Researcher: The target is a MoaD family protein from Synergistales: MKVLFFATFRELAGRREDQAEASTVRELLEVLSRRYGRSFHDAVLKDGAMSDQVIVLVNGHHVAHLDGEETRLNPDDQVSIFPVIGGG

The starting nanobody, numbered sequentially, is: EVQLVESGGGLVQPGGSLRLSCTASGMIDNILTIGWYRQAPGNQRELAATIDSDDGPVYADSVKGRFTISRDKNTVYLQMNSLKPEDTAVYYCHLEKIDEEEGVYQYWGQGTQVTVSS

The predicted pose of the binder on its target:
């Protein structure tokens, strides 16, 4: 599927977009972490699970309102990755 | 800065109803989601109901058919019907706004207590 990086993730990945294959959001974050290294890993994963400091959208829909990190992904999906930044 | 103010909580008997409201003020643009999370004592905070920009409302399975979320401008409402003791929790208004250059801002209200008890 197509992966879009936003904000600080553009720096952590060194690009605005990529292509990847994964069955779930968690697996996708693991694939990308292996691809981009420790700084990317620490931004998206904590203790083997999706971090609360990353927001992932699948086709524009927030995964927290789907099945979270276990949300299933299809080859035609578009995944967007944003950092959580301080509110208020 | 965004401020969220909840109201409408209280004590109600099983089977009763309550209507929560949350008014957002401040710099409220590019809203991604707005809705409610709830937290019972000893539990993690969990989604109850939310509205995102592209789809109809999303509900937790535990409240589906009993709760109805709606939005009027900067105010979001949660109509809670057929209340059960298991619905007892602090209900928090939650708003996310998105910025492609900075990321996602998250805001939480102070919470309003809902108690369902005989």
């Amino acid at each position: 599927m197509k992966v879009l990086f936003f904000a600080t993730f553009r720096e952590l990945a060194g690009r605005r977009e990529d292509q990847a294959e994964a069955s779930t959001v968690r697996e996708l974050l693991e694939v990308l972490s292996r691809r981009y290294g420790r700084s990317f890993h620490d931004a998206v994963l904590k203790d083997g699970a999706m971090s609360d400091q990353v927001i992932v959208l699948v086709n524009g829909h927030h995964v927290a309102h789907l099945d979270g990190e276990e949300t299933r992904l299809n080859p035609d999906d578009q995944v967007s990755i944003f950092p959580v930044i301080g509110g208020g | 800065e965004v401020q969220l103010v909840e109201s409408g909580g209280g004590l109600v008997q099983p089977g009763g109803s309550l209507r929560l409201s949350c008014t957002a003020s401040g710099m409220i643009d590019n809203i991604l989601t707005i809705g409610w999370y709830r937290q019972a004592p000893g539990n993690q905070r969990e989604l109850a109901a939310t509205i995102d920009s592209d789809d109809g409302p999303v509900y937790a399975d535990s409240v589906k058919g009993r709760f109805t979320i709606s939005r009027d401008k900067n105010t979001v409402y949660l109509q809670m019907n057929s209340l059960k003791p298991e619905d007892t929790a602090v209900y928090y208004c939650h708003l996310e706004k998105i910025d492609e250059e900075e990321g996602v801002y998250q805001y939480w209200g102070q919470g309003t207590q809902v108690t369902v008890s005989s």

How does it sit?

Modeller: Its CDR3 lies along target Phe82 to Gly88, with binder Val104 pairing backbones with Pro83 and Ile85. CDR1 and CDR2 meet the target around His61, His62 and His65. All structures and effects on binding here are computed, not measured.

Researcher: The first step is Glu102 to Ile with Tyr105 to Phe. Glu102 grazes target Ala7, Pro83 and Ile85; Tyr105 rests on Ile85 and Gly86. Do they help or hurt predicted binding?

Modeller: Neither, so the start remains the baseline. Both new side chains rest on target Ile85, without evident gain.

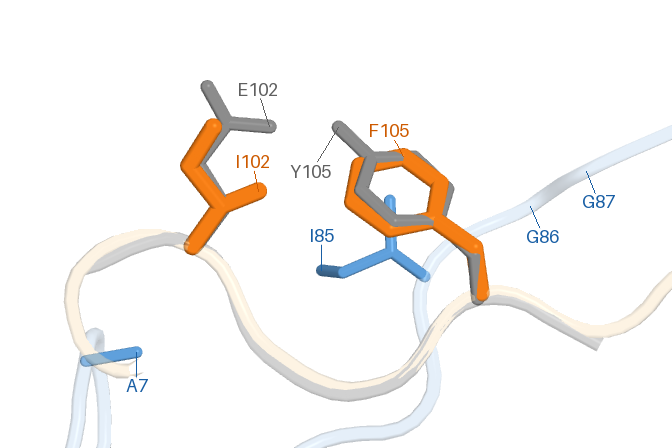
Glu102 to Ile and Tyr105 to Phe near target Ile85, with old side chains gray, new ones orange and target residues blue. The close-ups each come from a single predicted structure, whose polar contacts are dashed; a bond that most other predictions lack is treated as absent in the text.

Researcher: Does Tyr105 to Phe alone improve the modelled fit?

Modeller: No, predicted binding is about unchanged. The ring keeps target Ile85 and loses Gly86, so the hydroxyl seems dispensable.

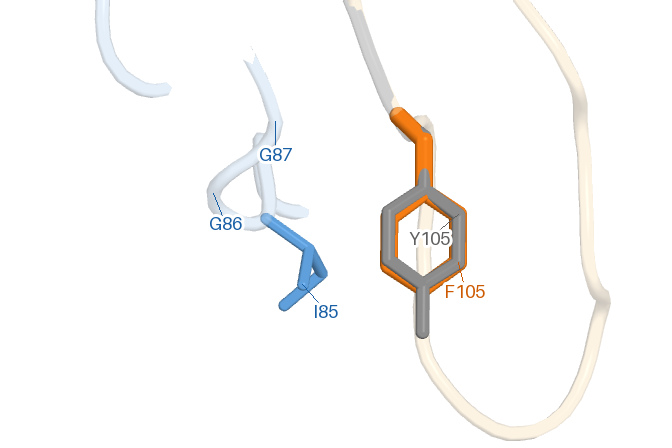
Tyr105 to Phe beside target Ile85, Gly86 and Gly87.

Researcher: Glu101 forms a salt bridge with target Arg10. Tighter or looser after Glu101 to Trp?

Modeller: Looser, as predicted. Tryptophan only brushes target Ala7 and Arg10, probably a poor trade for paired charges.

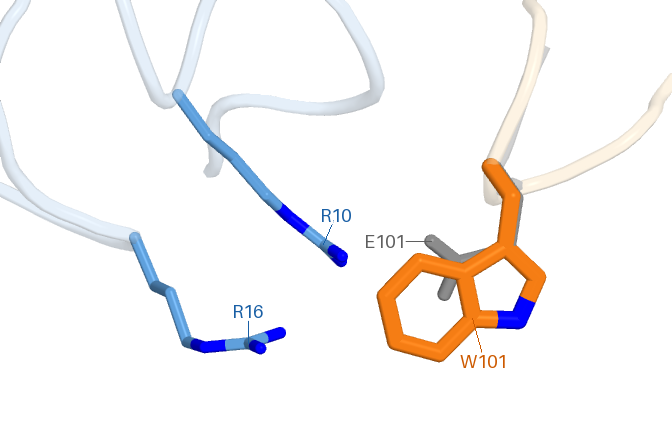
Glu101 to Trp with target Arg10 and Arg16.

Researcher: In CDR2, Gly56 and Pro57 make no steady target contact. Say whether Gly56 to Asp with Pro57 to Leu hurts or helps.

Modeller: Together they help predicted binding and become the baseline. Both merely graze target His65, but binder Asp52 now packs there, Thr33 and Thr50 stop doing so, and Asp55 loses its hydrogen bond to target His61. The loop may settle differently; neither edit can be credited alone.

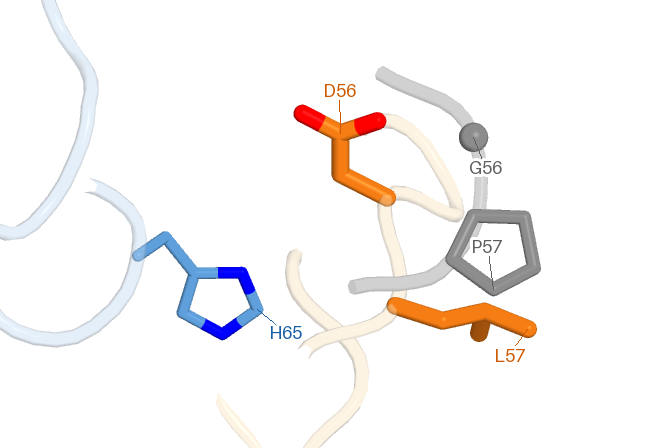
Gly56 to Asp and Pro57 to Leu near target His65.

Researcher: Gln106 in CDR3 lies against target Val84. Does Gln106 to Glu help or hurt?

Modeller: It hurts predicted binding, despite keeping that contact and adding a backbone hydrogen bond to target Ile85. Charge may be costly beside nonpolar valine.

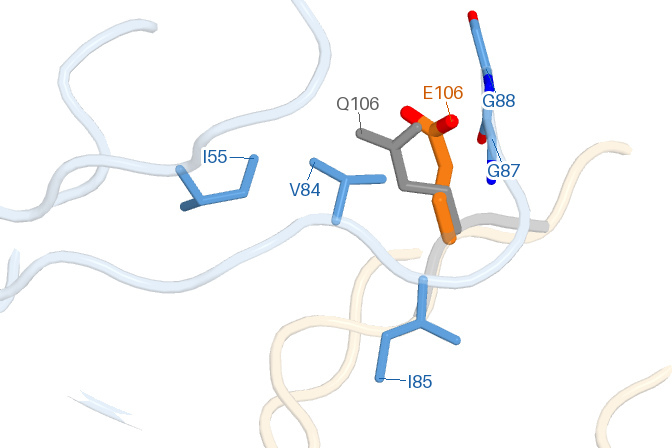
Gln106 to Glu near target Ile55, Val84 and Ile85.

Researcher: Asp52 leans on target His65, and Glu101 pairs with Arg10. Does Asp52 to Thr with Glu101 to Thr improve complementarity?

Modeller: No, predicted binding worsens. Thr52 has no steady contact, the salt bridge goes, and binder Thr50 loses a hydrogen bond to target His65. Either edit could be responsible.

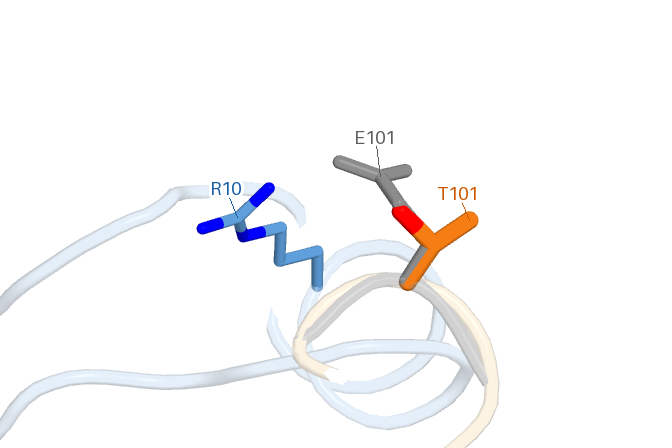
Glu101 to Thr near target Arg10.

Researcher: Glu102 and Gly103 both skim target Ala7, Pro83 and Ile85, and Gly103 also Phe82. Tighter or looser after Glu102 to Gly with Gly103 to Ala?

Modeller: Looser, in the prediction. Ala103 settles on target Ile85 and new backbone bonds form, but binder Leu32 leaves target Leu57 and binder Glu100 leaves target Phe6. Moving the glycine may reshape the loop.

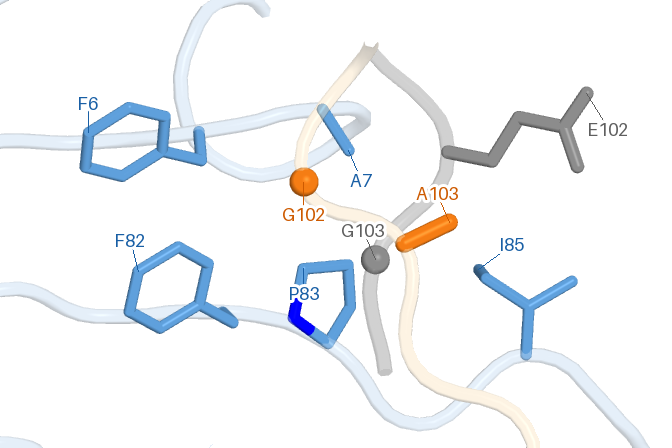
Glu102 to Gly and Gly103 to Ala near target Ala7, Phe82, Pro83 and Ile85.

Researcher: Val58 sits against target His65. Say whether Val58 to Thr hurts or helps.

Modeller: It hurts modelled binding. Threonine still touches the histidine, but binder Asp52 gives way there to Thr33, Leu47 and Thr50. A methyl probably suits this spot better than a hydroxyl.

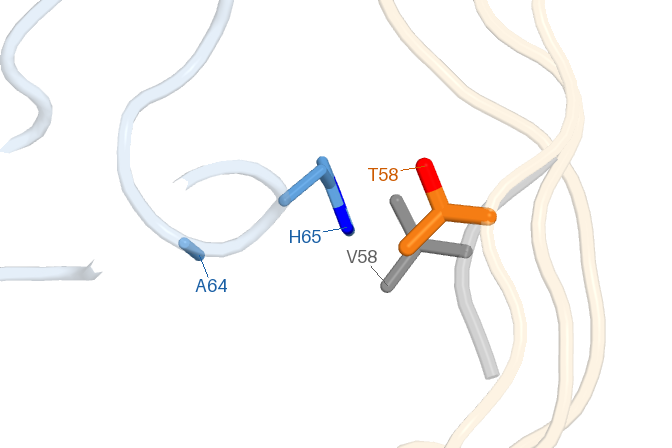
Val58 to Thr beside target Ala64 and His65.

Researcher: Tyr107 covers target Gly87 and Gly88. Does Tyr107 to Leu help or hurt?

Modeller: It's predicted to hurt. Leucine finds no steady contact. Glycines leave their backbone exposed, which likely suits a flat ring.

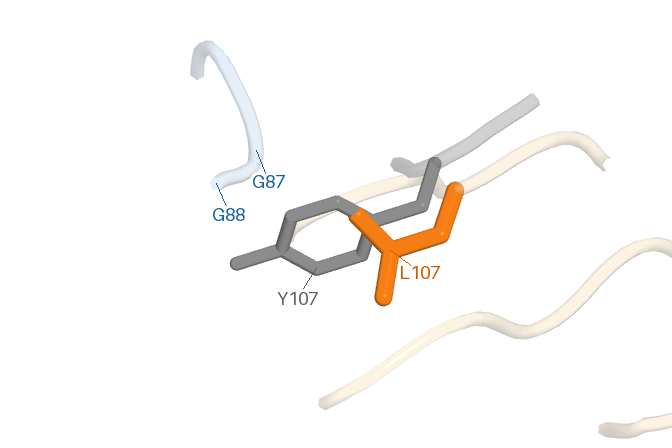
Tyr107 to Leu near target Gly87 and Gly88.

Researcher: Gly103 skims the target around Pro83, and Gln106 meets Val84. Does Gly103 to Arg with Gln106 to Glu improve the fit?

Modeller: No, predicted binding is far worse, and the binder can't be placed reliably. Glu106 alone cost less, so arginine may add crowding, though there are no dependable contacts to check.

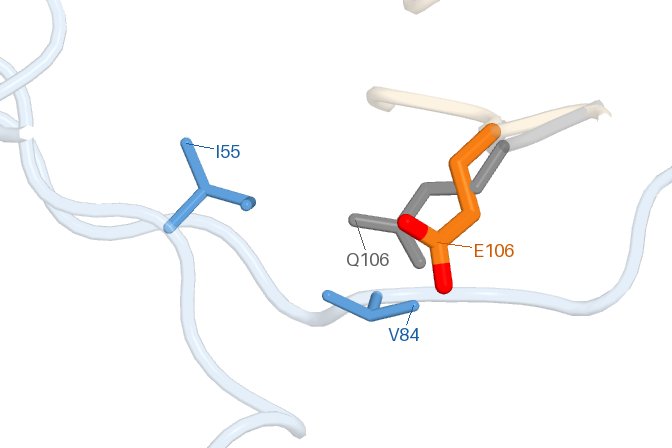
Gln106 to Glu near target Ile55 and Val84, with the variant overlaid on the baseline's pose.

Researcher: Back at Asp52, against target His65: tighter or looser after Asp52 to Gln?

Modeller: The prediction is looser. Glutamine only brushes target His61, His62 and His65, and binder Thr50 loses its hydrogen bond. A short acidic side chain may suit these histidines better.

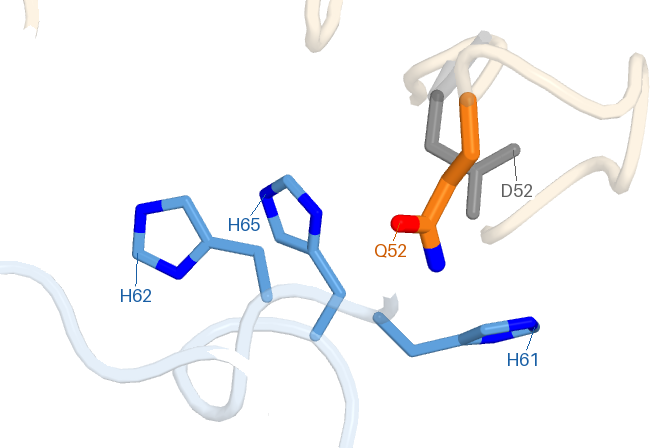
Asp52 to Gln near target His61, His62 and His65.

Researcher: Ile98 in CDR3 presses on target Phe82. Say whether Ile98 to Asn hurts or helps.

Modeller: It hurts predicted binding badly. The contact persists, but a polar amide is probably a poor partner for that hydrophobic ring.

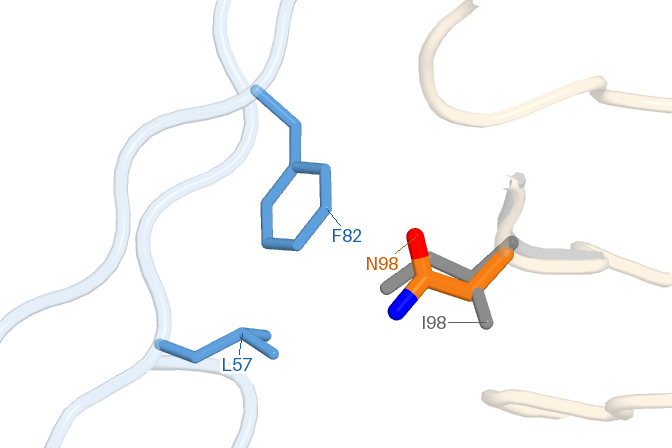
Ile98 to Asn beside target Leu57 and Phe82.

Researcher: And does Ile98 to Leu help or hurt?

Modeller: Neither, computationally, so isoleucine stays. Leucine keeps target Phe82, though binder Glu100 slips off target Phe6. Hydrophobic character seems to matter more than exact branching.

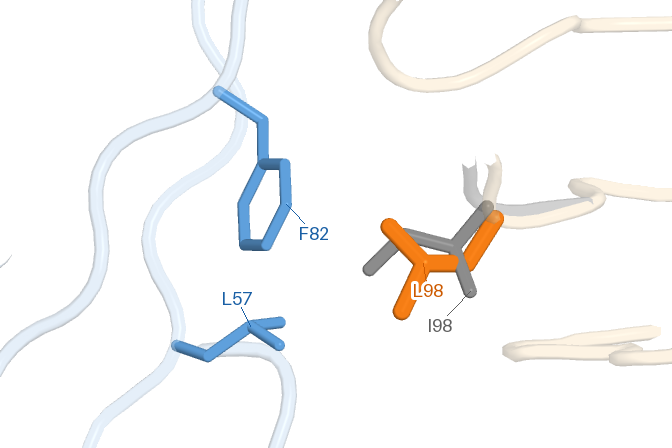
Ile98 to Leu beside target Leu57 and Phe82.

Researcher: Ile98 meets target Phe82, and Tyr107 the terminal glycines. Does Ile98 to Met with Tyr107 to Asn improve complementarity?

Modeller: No, modelled binding worsens. Methionine holds the contact, while asparagine loses the glycines as Leu107 did. That suggests the missing ring, though methionine may contribute.

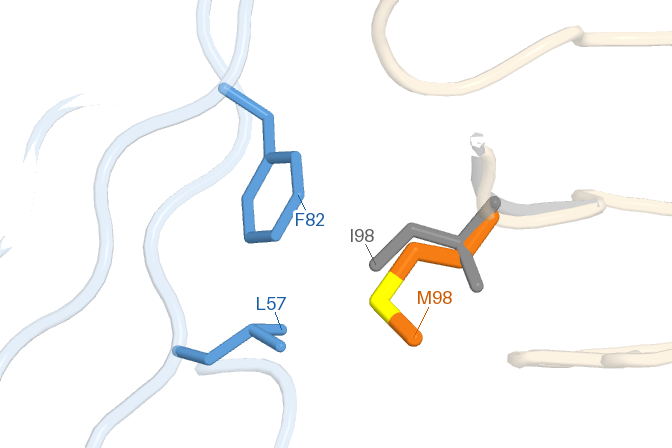
Ile98 to Met beside target Leu57 and Phe82.

Researcher: Tyr105 rests on target Ile85 and Gly86. Tighter or looser after Tyr105 to Leu?

Modeller: Far looser, by prediction. Leucine still reaches target Ile85 and adds Gly87, so contacts don't explain the drop. Since phenylalanine was tolerated, aromatic shape probably matters.

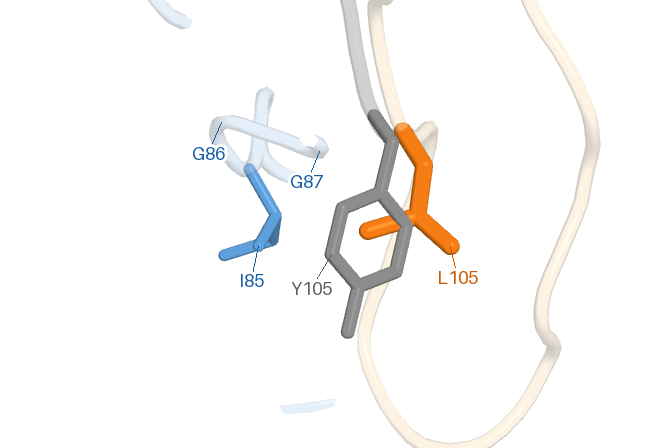
Tyr105 to Leu beside target Ile85, Gly86 and Gly87.

Researcher: Thr50 in CDR2 hydrogen-bonds to target His65. Say whether Thr50 to Ser hurts or helps.

Modeller: It helps predicted binding and joins the baseline. Serine keeps the bond and also packs against the histidine, perhaps because dropping a methyl allows a closer approach.

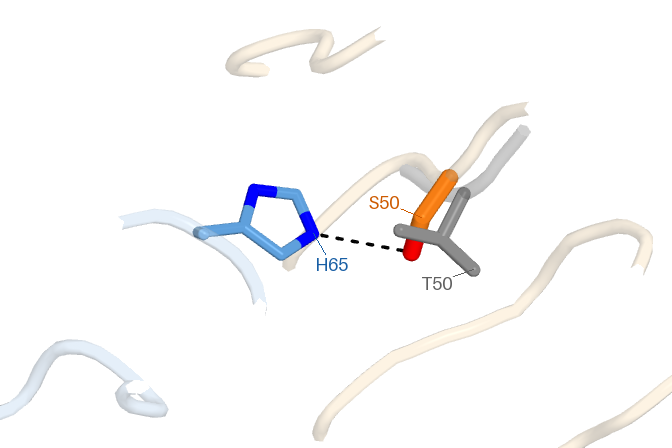
Thr50 to Ser beside target His65.

Researcher: Glu96 in CDR3 hydrogen-bonds to target His62. Does Glu96 to Leu help or hurt?

Modeller: It's predicted to help, and is carried forward. Leucine gives up that bond and only grazes target Ile55 and His62, but binder Gln106 gains backbone hydrogen bonds to target Ile85 and Gly87. Removing a charge near this nonpolar patch may let CDR3 seat better.

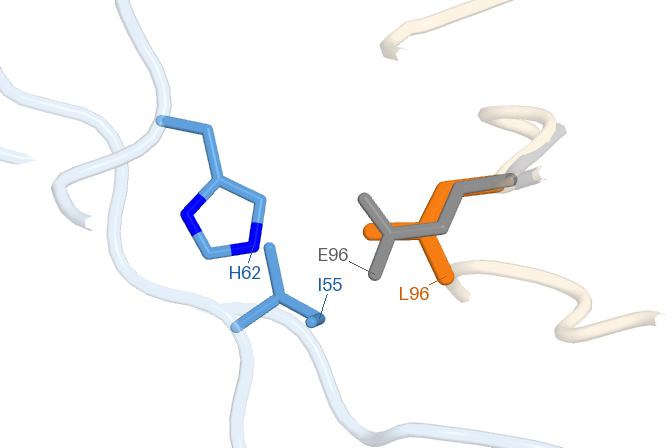
Glu96 to Leu near target Ile55 and His62.

Researcher: Which design comes out best?

Modeller: The one combining Thr50 to Ser, Gly56 to Asp, Pro57 to Leu and Glu96 to Leu. It has a confidently modelled interface and is predicted to bind far better than the start: EVQLVESGGGLVQPGGSLRLSCTASGMIDNILTIGWYRQAPGNQRELAASIDSDDDLVYADSVKGRFTISRDKNTVYLQMNSLKPEDTAVYYCHLLKIDEEEGVYQYWGQGTQVTVSS

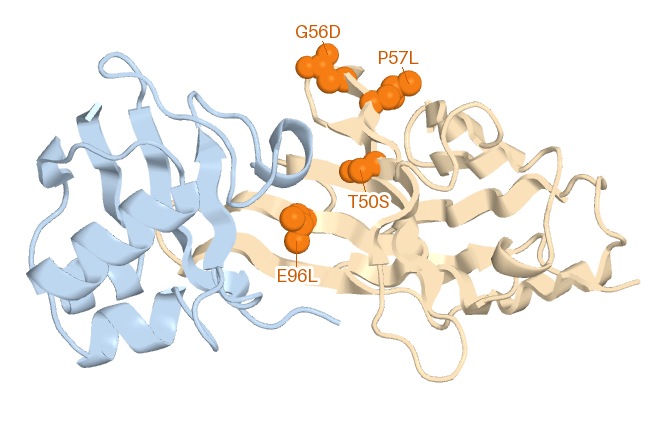
The final complex, target pale blue and binder pale orange, with side chains that differ from the start as orange spheres.

Researcher: What does this target want from a binder?

Modeller: The predictions favor a CDR3 that pairs backbones with target Pro83, Ile85 and Gly87 through binder Val104 and Gln106. Around that, they favor isoleucine or leucine at binder position 98 against target Phe82, an aromatic ring at 105 over target Ile85, and leucine over glutamate at 96. At target His65, they favor compact binder side chains: Ser50 for hydrogen bonding, with Asp52 and Val58 for packing, supported by the Asp56 and Leu57 pair.

They disfavor asparagine at binder position 98, leucine at 105, charge at 106, threonine at 58 and glutamine at 52. Variants replacing Gly103 also fared worse, though always with another edit. Binder Glu101 and Tyr107 look worth keeping, although neither shows a steady contact in the final model.